# Side-chain swaps in a nanobody against a DUF2622 protein

The target is a DUF2622 domain-containing protein from Pseudomonas.

Target sequence: MANYLVRVELFRANGEDYNDLHEKMAVLGLDRKVLFSDGKYYKLPIGTYFGSSNLEPGSLRDAVRSAADPLSSPRDASIFVCKSEDWSAFLYED

Starting nanobody, numbered sequentially along the chain: QVQLQQSGGGLVQAGGSLRLSCAASGRTDGILWAGWFRQAPGKEREFVGGIVLDYGGITYADSVRGRFTISRDDAKATVYLQMNSLKPEDTAVYYCATITRVLIGGVWRGKRIWGQGTQVTVSS

Predicted structure:
């Protein structure tokens, strides 16, 4: 089990496409918010996801690609998967 | 499911120290966050301090910073609150809490679970 930061950019996508992406990412355990030490959730920047997974980075990337590519046209989505050991942020409370 | 058992607390003179314990049992490997809240008579429950268990990030409320310390014993699945330089204003029922990841309807969510509470009374 490791923590991941995942950034996804869809090409020529609208708000409905991003909403669909958010739902698919939530199934993978990746959410648009992070839990701070104050016990509250804070919103991540657009196209940015955080969560825990038992998948290796390449397997998680492939799962994210399966979720994101149908929503991106004419080119496949840009996807970056990074294992996170620590982080810091200035974010608004969800 | 996670269950929380609190211990410690009691009566202490101003300037004294106490250590509170919050022991988790059950499925403890899904706990993301643990923390402490307190509620004085006639007041709302307030945040005291918390820790994100994966990387150890810690935050304290301003009113206790420098006097209270959160620590943990992963082998015992226990979180502690060391309270030093206690003041009468620290008198309250202290609650530990956890946030645990759970799978609900195919979506991972955080579920907050509370301990039973313990009284801390600081006499002047």
């Amino acid at each position: 089990m490791a923590n991941y930061l995942v950034r996804v950019e869809l090409f020529r996508a609208n708000g409905e496409d991003y909403n669909d992406l958010h739902e698919k990412m939530a199934v993978l355990g990746l959410d648009r918010k992070v839990l701070f030490s104050d016990g509250k959730y804070y919103k991540l920047p657009i196209g940015t996801y955080f969560g825990s997974s038992n998948l290796e980075p390449g397997s998680l990337r492939d799962a994210v690609r399966s979720a994101a590519d149908p929503l991106s046209s004419p080119r496949d989505a840009s996807i970056f998967v990074c294992k996170s050991e620590d982080w810091s942020a200035f974010l608004y409370e969800d | 499911q996670v269950q929380l058992q609190q211990s410690g607390g009691g009566l202490v003179q101003a300037g004294g120290s106490l250590r509170l314990s919050c022991a988790a049992s059950g499925r403890t490997d899904g706990i993301l966050w643990a923390g402490w809240f307190r509620q004085a008579p006639g007041k709302e429950r307030e945040f005291v301090g918390g820790i994100v268990l994966d990387y150890g990030g810690i935050t304290y409320a301003d009113s206790v910073r420098g006097r209270f310390t959160i620590s943990r014993d992963d082998a015992k699945a226990t979180v502690y609150l060391q309270m030093n330089s206690l003041k009468p204003e620290d008198t309250a029922v202290y609650y530990c809490a956890t946030i645990t990841r759970v799978l609900i309807g195919g979506v991972w969510r955080g579920k907050r679970i509370w301990g039973q509470g313990t009284q801390v009374t600081v006499s002047s």

All structures and binding effects here are computed by a model rather than measured.

## G110E

Binder G110, in CDR3, only grazes target Y41. The prediction for G110E is that it binds about as well as the starting design. The glutamate packs against Y41 and forms a salt bridge with target K33, but it also approaches the negatively charged target D31. Attraction and repulsion may cancel, and glycine stays.

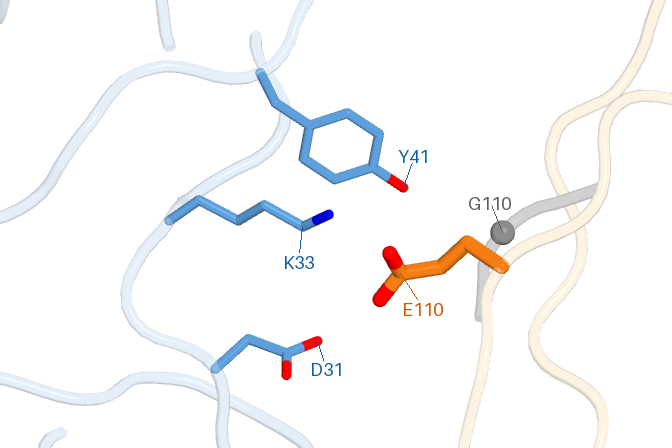
G110E beside target D31, K33 and Y41, with the old residue in gray, the new in orange and the target in blue. The close-ups each come from a single predicted structure, whose polar contacts are dashed; the text counts only contacts that most of the models share.

## T59N

In CDR2, binder T59 packs against target S37 and hydrogen-bonds to it. The T59N variant is predicted to bind less strongly. It cannot be placed confidently on the target, so its contacts are unknown. Asparagine may lack the shape to make both interactions, and threonine is retained.

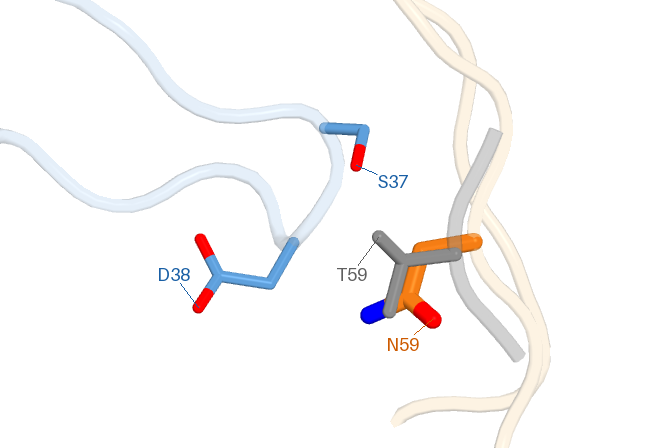
T59N with target S37 and D38.

## G50Q

Binder G50, also in CDR2, lightly touches target S37. Per the model, G50Q sharply lowers affinity. No reliable pose emerges, perhaps because there is no room for a side chain here. The swap is dropped.

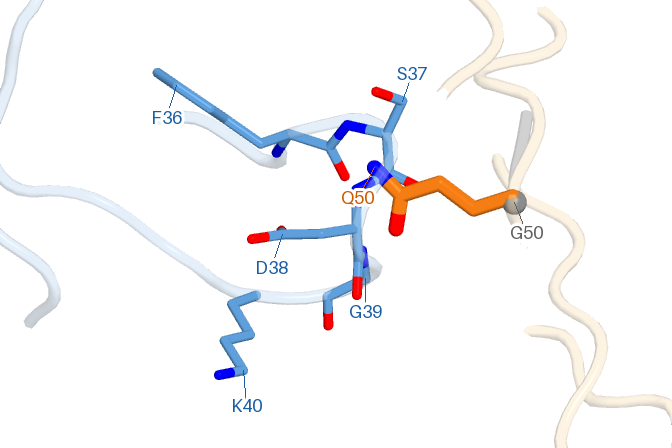
G50Q laid onto the earlier pose, with target F36, S37, D38 and G39.

## W33S

Binder W33, in CDR1, lies against target L35, S37, D38 and G39 and hydrogen-bonds to the S37 backbone. For W33S, the model expects binding to fall steeply. The pose becomes uncertain. Serine is presumably too small to replace a ring that both covers four residues and donates a hydrogen bond, so tryptophan stays.

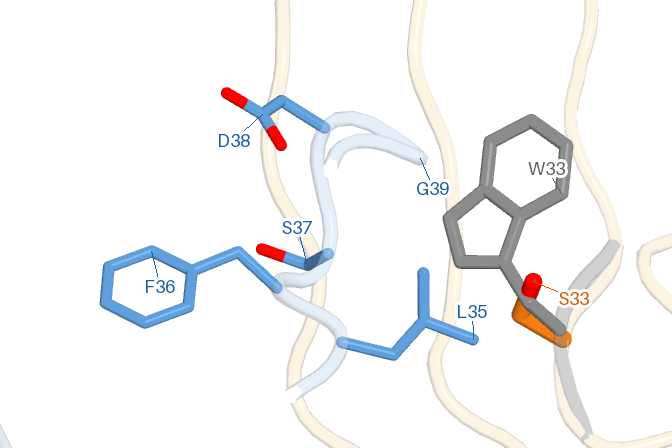
W33S laid onto the earlier pose, with target L35, F36, S37, D38 and G39.

## I58A

Binder I58, in CDR2, makes only glancing contact with target S37. Here the prediction is that I58A binds about the same. Alanine brushes S37 too, suggesting that the larger side chain adds little to the interface. The starting design remains the current lead.

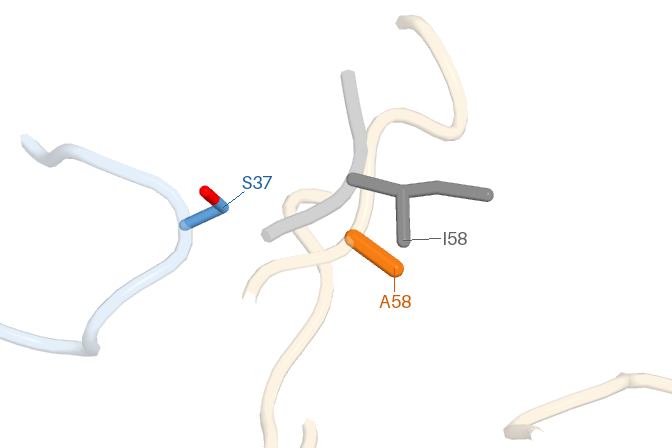
I58A with target S37.

## G57T

The neighboring binder residue, G57, also just reaches target S37. The G57T variant is predicted to bind more strongly. Threonine's contact is still marginal and does not explain the gain, though replacing a flexible glycine may steady CDR2. This variant becomes the current lead.

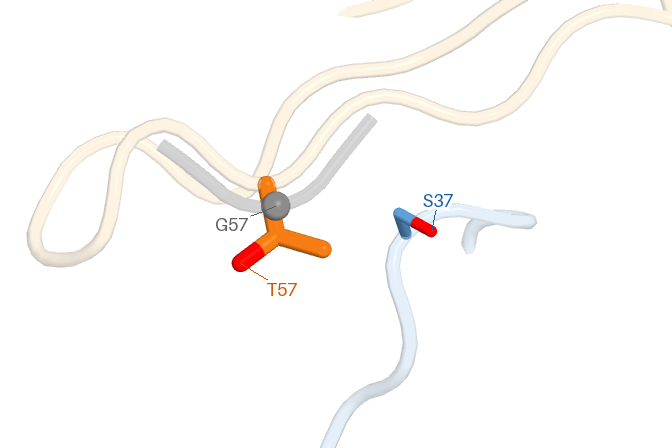
G57T with target S37.

## D54N

Binder D54, in CDR2, hydrogen-bonds to target N3. Per the model, D54N lowers affinity. Asparagine keeps a bond to N3, so the contacts do not account for the loss. The charged carboxylate may simply be the stronger acceptor, and aspartate is kept.

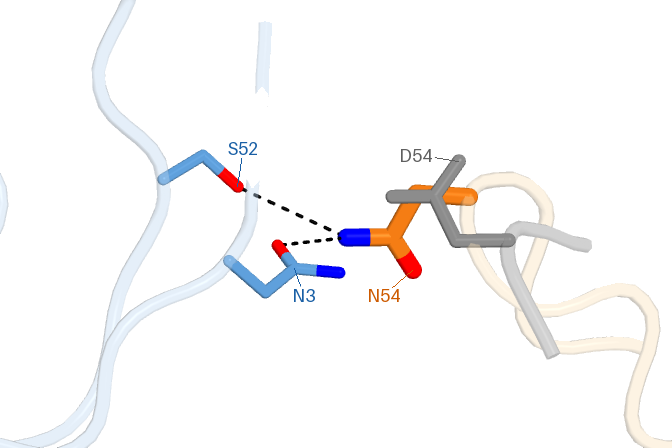
D54N with target N3 and S52.

## R101N

In the current lead, CDR3 residue R101 skims target M1 and S52. For R101N, the model expects binding to fall. Asparagine makes no consistent contact with the target, suggesting that arginine's reach or charge matters even where it touches lightly. Arginine stays.

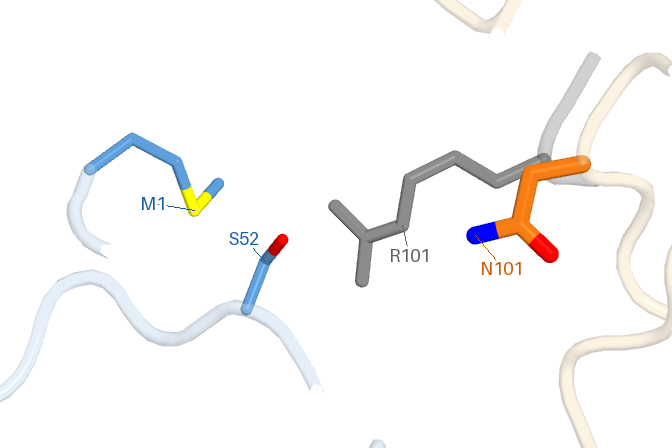
R101N with target M1 and S52.

## Y55Q

Binder Y55, in CDR2, packs against target N3, F50, E85, D86 and W87. It also hydrogen-bonds to N3 and to both the side chain and backbone of target S84. The modelled result is that Y55Q binds less well. Glutamine forms hydrogen bonds to D86 and W87 but packs only against W87. The new bonds apparently cannot replace the broad aromatic surface and its own bonds, so tyrosine is retained.

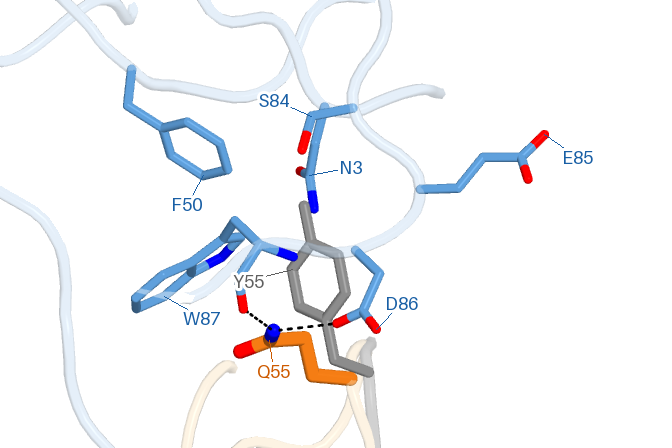
Y55Q with target N3, F50, S84, E85, D86 and W87.

## V52L

Binder V52, in CDR2, rests against target F36 and S37. The V52L variant is expected to bind more strongly. Leucine keeps both contacts and reaches target L35 and W87, although binder Y55 loses its packing on target F50. The extra carbon probably fills a hydrophobic space more completely. The current lead is now G57T/V52L.

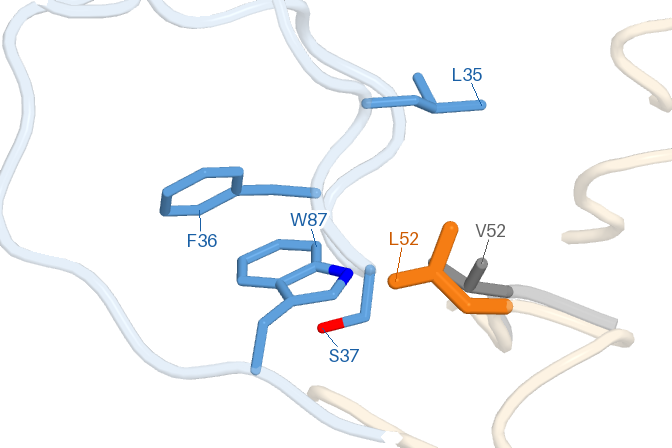
V52L with target L35, F36, S37 and W87.

## L52Q

Binder L52 now touches target L35, F36, S37 and W87. Per the model, L52Q reduces affinity. Glutamine hydrogen-bonds to the L35 backbone but packs only against F36 and S37, and binder Y55 stops packing on target S84. A polar amide seems a poor trade for hydrophobic contact, and leucine stays.

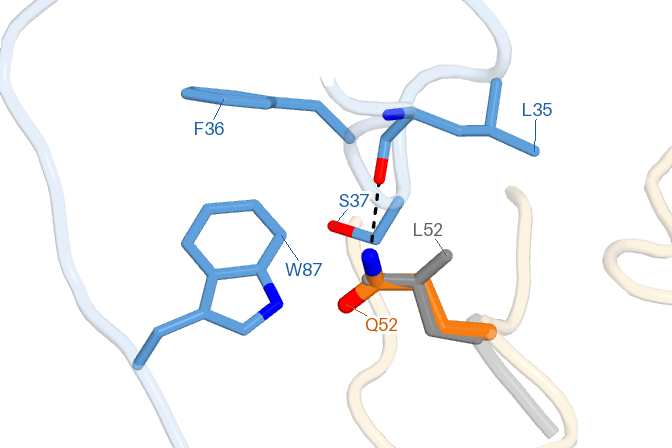
L52Q with target L35, F36, S37 and W87.

## L52F

This swap puts an aromatic ring in place of the leucine that contacts those four target residues. For L52F, the model expects a large drop in binding. The variant has no dependable pose. Phenylalanine is hydrophobic but probably too bulky and rigid for the space, and it is not adopted.

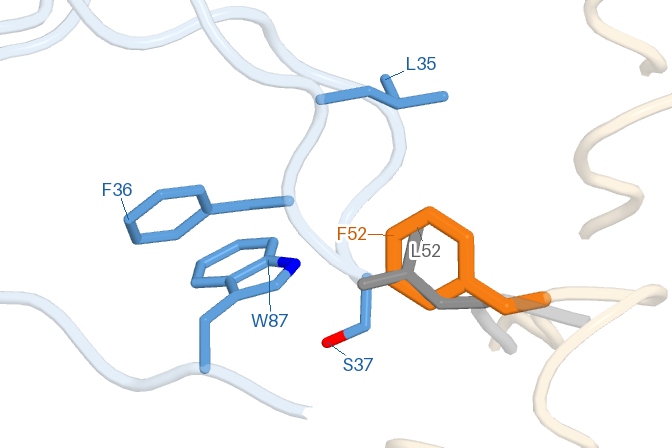
L52F with target L35, F36, S37 and W87.

## G50N

Binder G50, at the edge of contact with target S37, now becomes asparagine. The prediction is that G50N binds far less well. As with the longer glutamine, the model finds no convincing pose. Both results suggest crowding, though neither tests a very small or nonpolar side chain. Glycine remains.

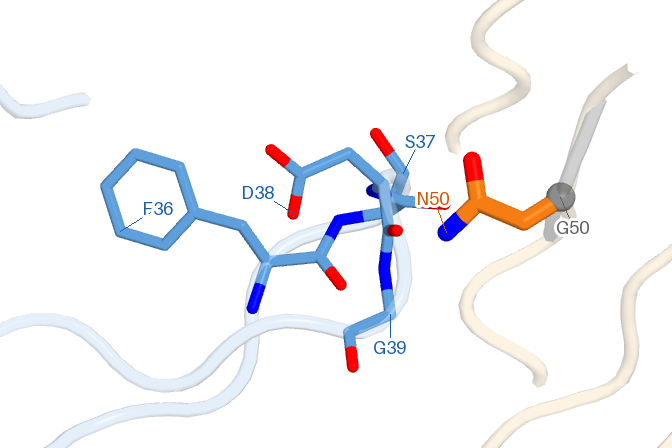
G50N laid onto the earlier pose, with target F36, S37, D38 and G39.

## T57S

In the current lead, binder T57 packs against target S37. The T57S variant is predicted to bind about as strongly. Serine only brushes S37, while binder T59 gains packing on target D38 and binder Y55 loses it on target S84. Threonine's methyl group appears dispensable, but without a gain the lead is unchanged.

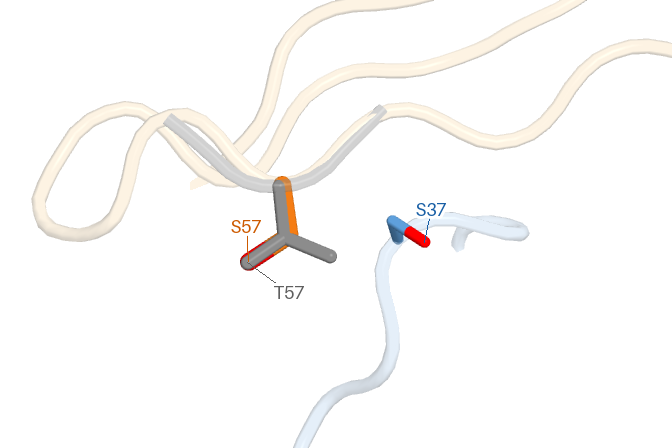
T57S with target S37.

## L52M

Methionine offers an unbranched alternative to binder L52, which spans target L35, F36, S37 and W87. Per the model, L52M lowers affinity. Methionine keeps the first three contacts but misses W87, and binder Y55 again loses packing on target S84. Leucine stays, and it is the only residue tried here that is seen to reach W87, so shape probably matters alongside hydrophobicity.

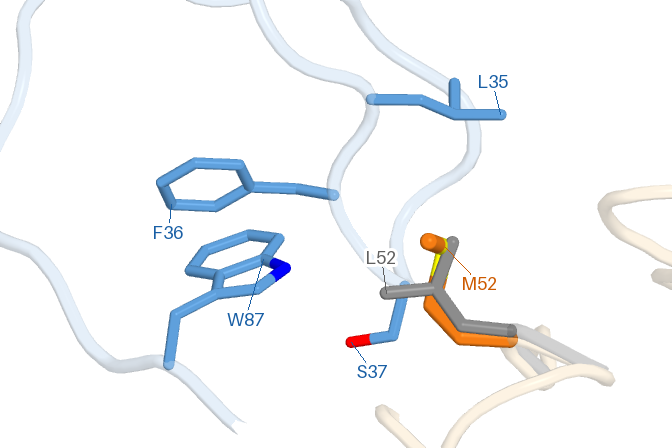
L52M with target L35, F36, S37 and W87.

## T57L

This swap replaces binder T57, packed against target S37, with a larger, nonpolar residue. For T57L, the model expects binding to fall. Leucine grazes target S37 and W87 without settling against either. Given the serine result, this position seems to suit a small, hydroxyl-bearing side chain. Threonine is kept.

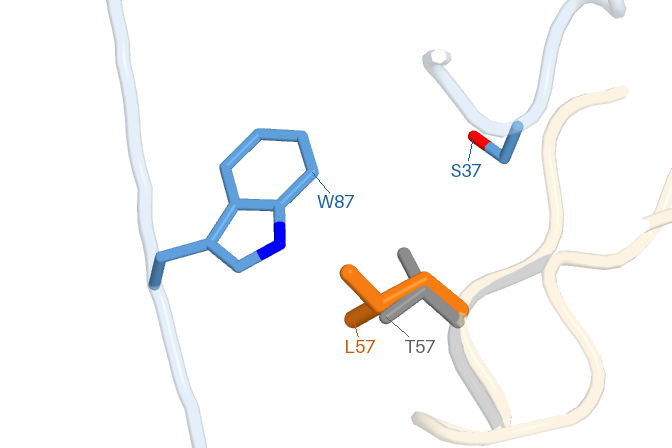
T57L with target S37 and W87.

## V107D

Binder V107, in CDR3, packs against A26 in a target helix. The computed result is that V107D binds the target better. Aspartate itself makes no lasting target contact, but other binder residues adjust. R101 gives up packing on target S52 and hydrogen-bonds to the target G29 backbone, Y55 regains target F50, and T59 packs against target D38. The benefit may therefore be indirect, arising from a shift in how the loops sit. The current lead becomes G57T/V52L/V107D.

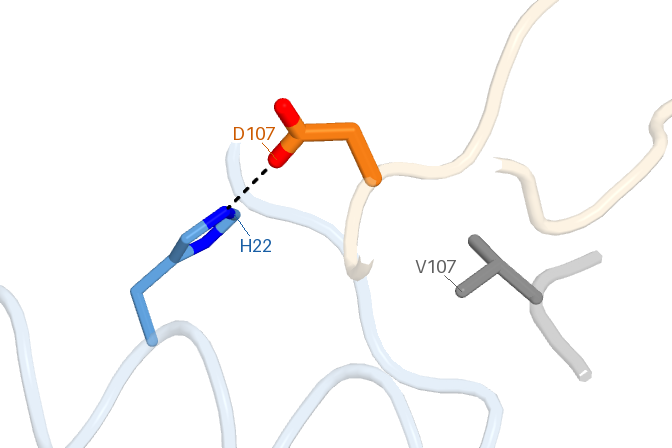
V107D with target H22, the old binder laid onto the new pose.

## T57S in the V107D background

Binder T57 still packs against target S37 in the current lead. The T57S variant is expected to bind about as strongly. Serine's contact with S37 is again faint, which supports the inference that the methyl group contributes little. Threonine is carried forward.

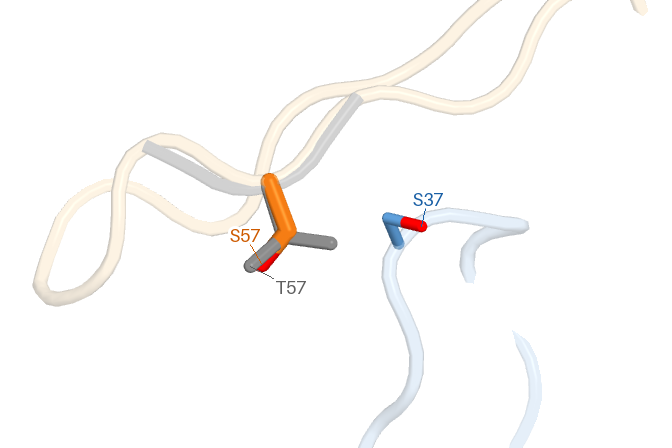
T57S with target S37.

## W108Y

Binder W108, in CDR3, packs against target A26, G29 and D31. It hydrogen-bonds to the A26 backbone, and its own backbone bonds to target K33. Per the model, W108Y lowers affinity. Tyrosine packs against target D31, K33 and Y41, losing both hydrogen bonds and the contacts with A26 and G29. The larger indole and its NH donor probably fit this site better, so tryptophan stays.

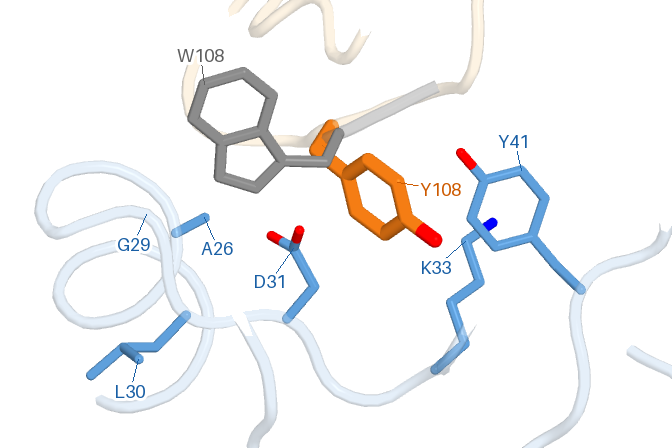
W108Y with target A26, G29, L30, D31, K33 and Y41.

## What the target wants from a binder

The best design carries V52L/G57T/V107D. It has a confidently modelled interface and is predicted to bind far better than the starting nanobody.

Final sequence: QVQLQQSGGGLVQAGGSLRLSCAASGRTDGILWAGWFRQAPGKEREFVGGILLDYGTITYADSVRGRFTISRDDAKATVYLQMNSLKPEDTAVYYCATITRVLIGGDWRGKRIWGQGTQVTVSS

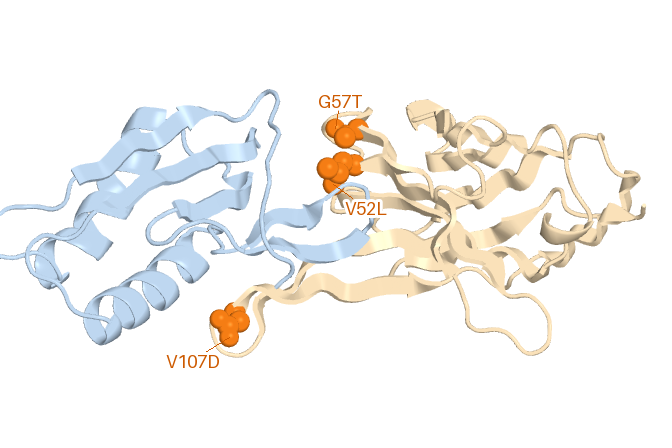
The final complex, with the target in pale blue, the binder in pale orange and the changed side chains as orange spheres.

The predictions favor close packing along target L35 to G39. Binder W33 covers much of this stretch and bonds to its backbone, while a branched, medium-sized leucine at binder position 52 links it to target W87. Around target S37, they favor glycine at binder position 50, threonine at 59, and threonine or serine at 57. Binder L32, F47, I99 and R112 also contact this stretch but are untested.

On either side, the predictions favor aromatic residues that both pack and hydrogen-bond: binder Y55 against target N3, F50 and S84 to W87, and binder W108 against target A26, G29 and D31. They also prefer aspartate at binder position 54, beside target N3, and a long arginine at 101, which reaches target G29 and S52. Aspartate is favored over valine at binder position 107 despite having no steady contact, while positions 58 and 110 tolerate the swaps tried.

The changes to avoid, by these predictions, are shrinking the interface aromatics, putting amide side chains at binder positions 50, 54, 59 or 101, adding bulk at 57, and replacing L52 with a polar, unbranched or aromatic residue. As Y55Q and L52Q suggest, a new hydrogen bond is unlikely to repay the loss of well-fitted packing on this target.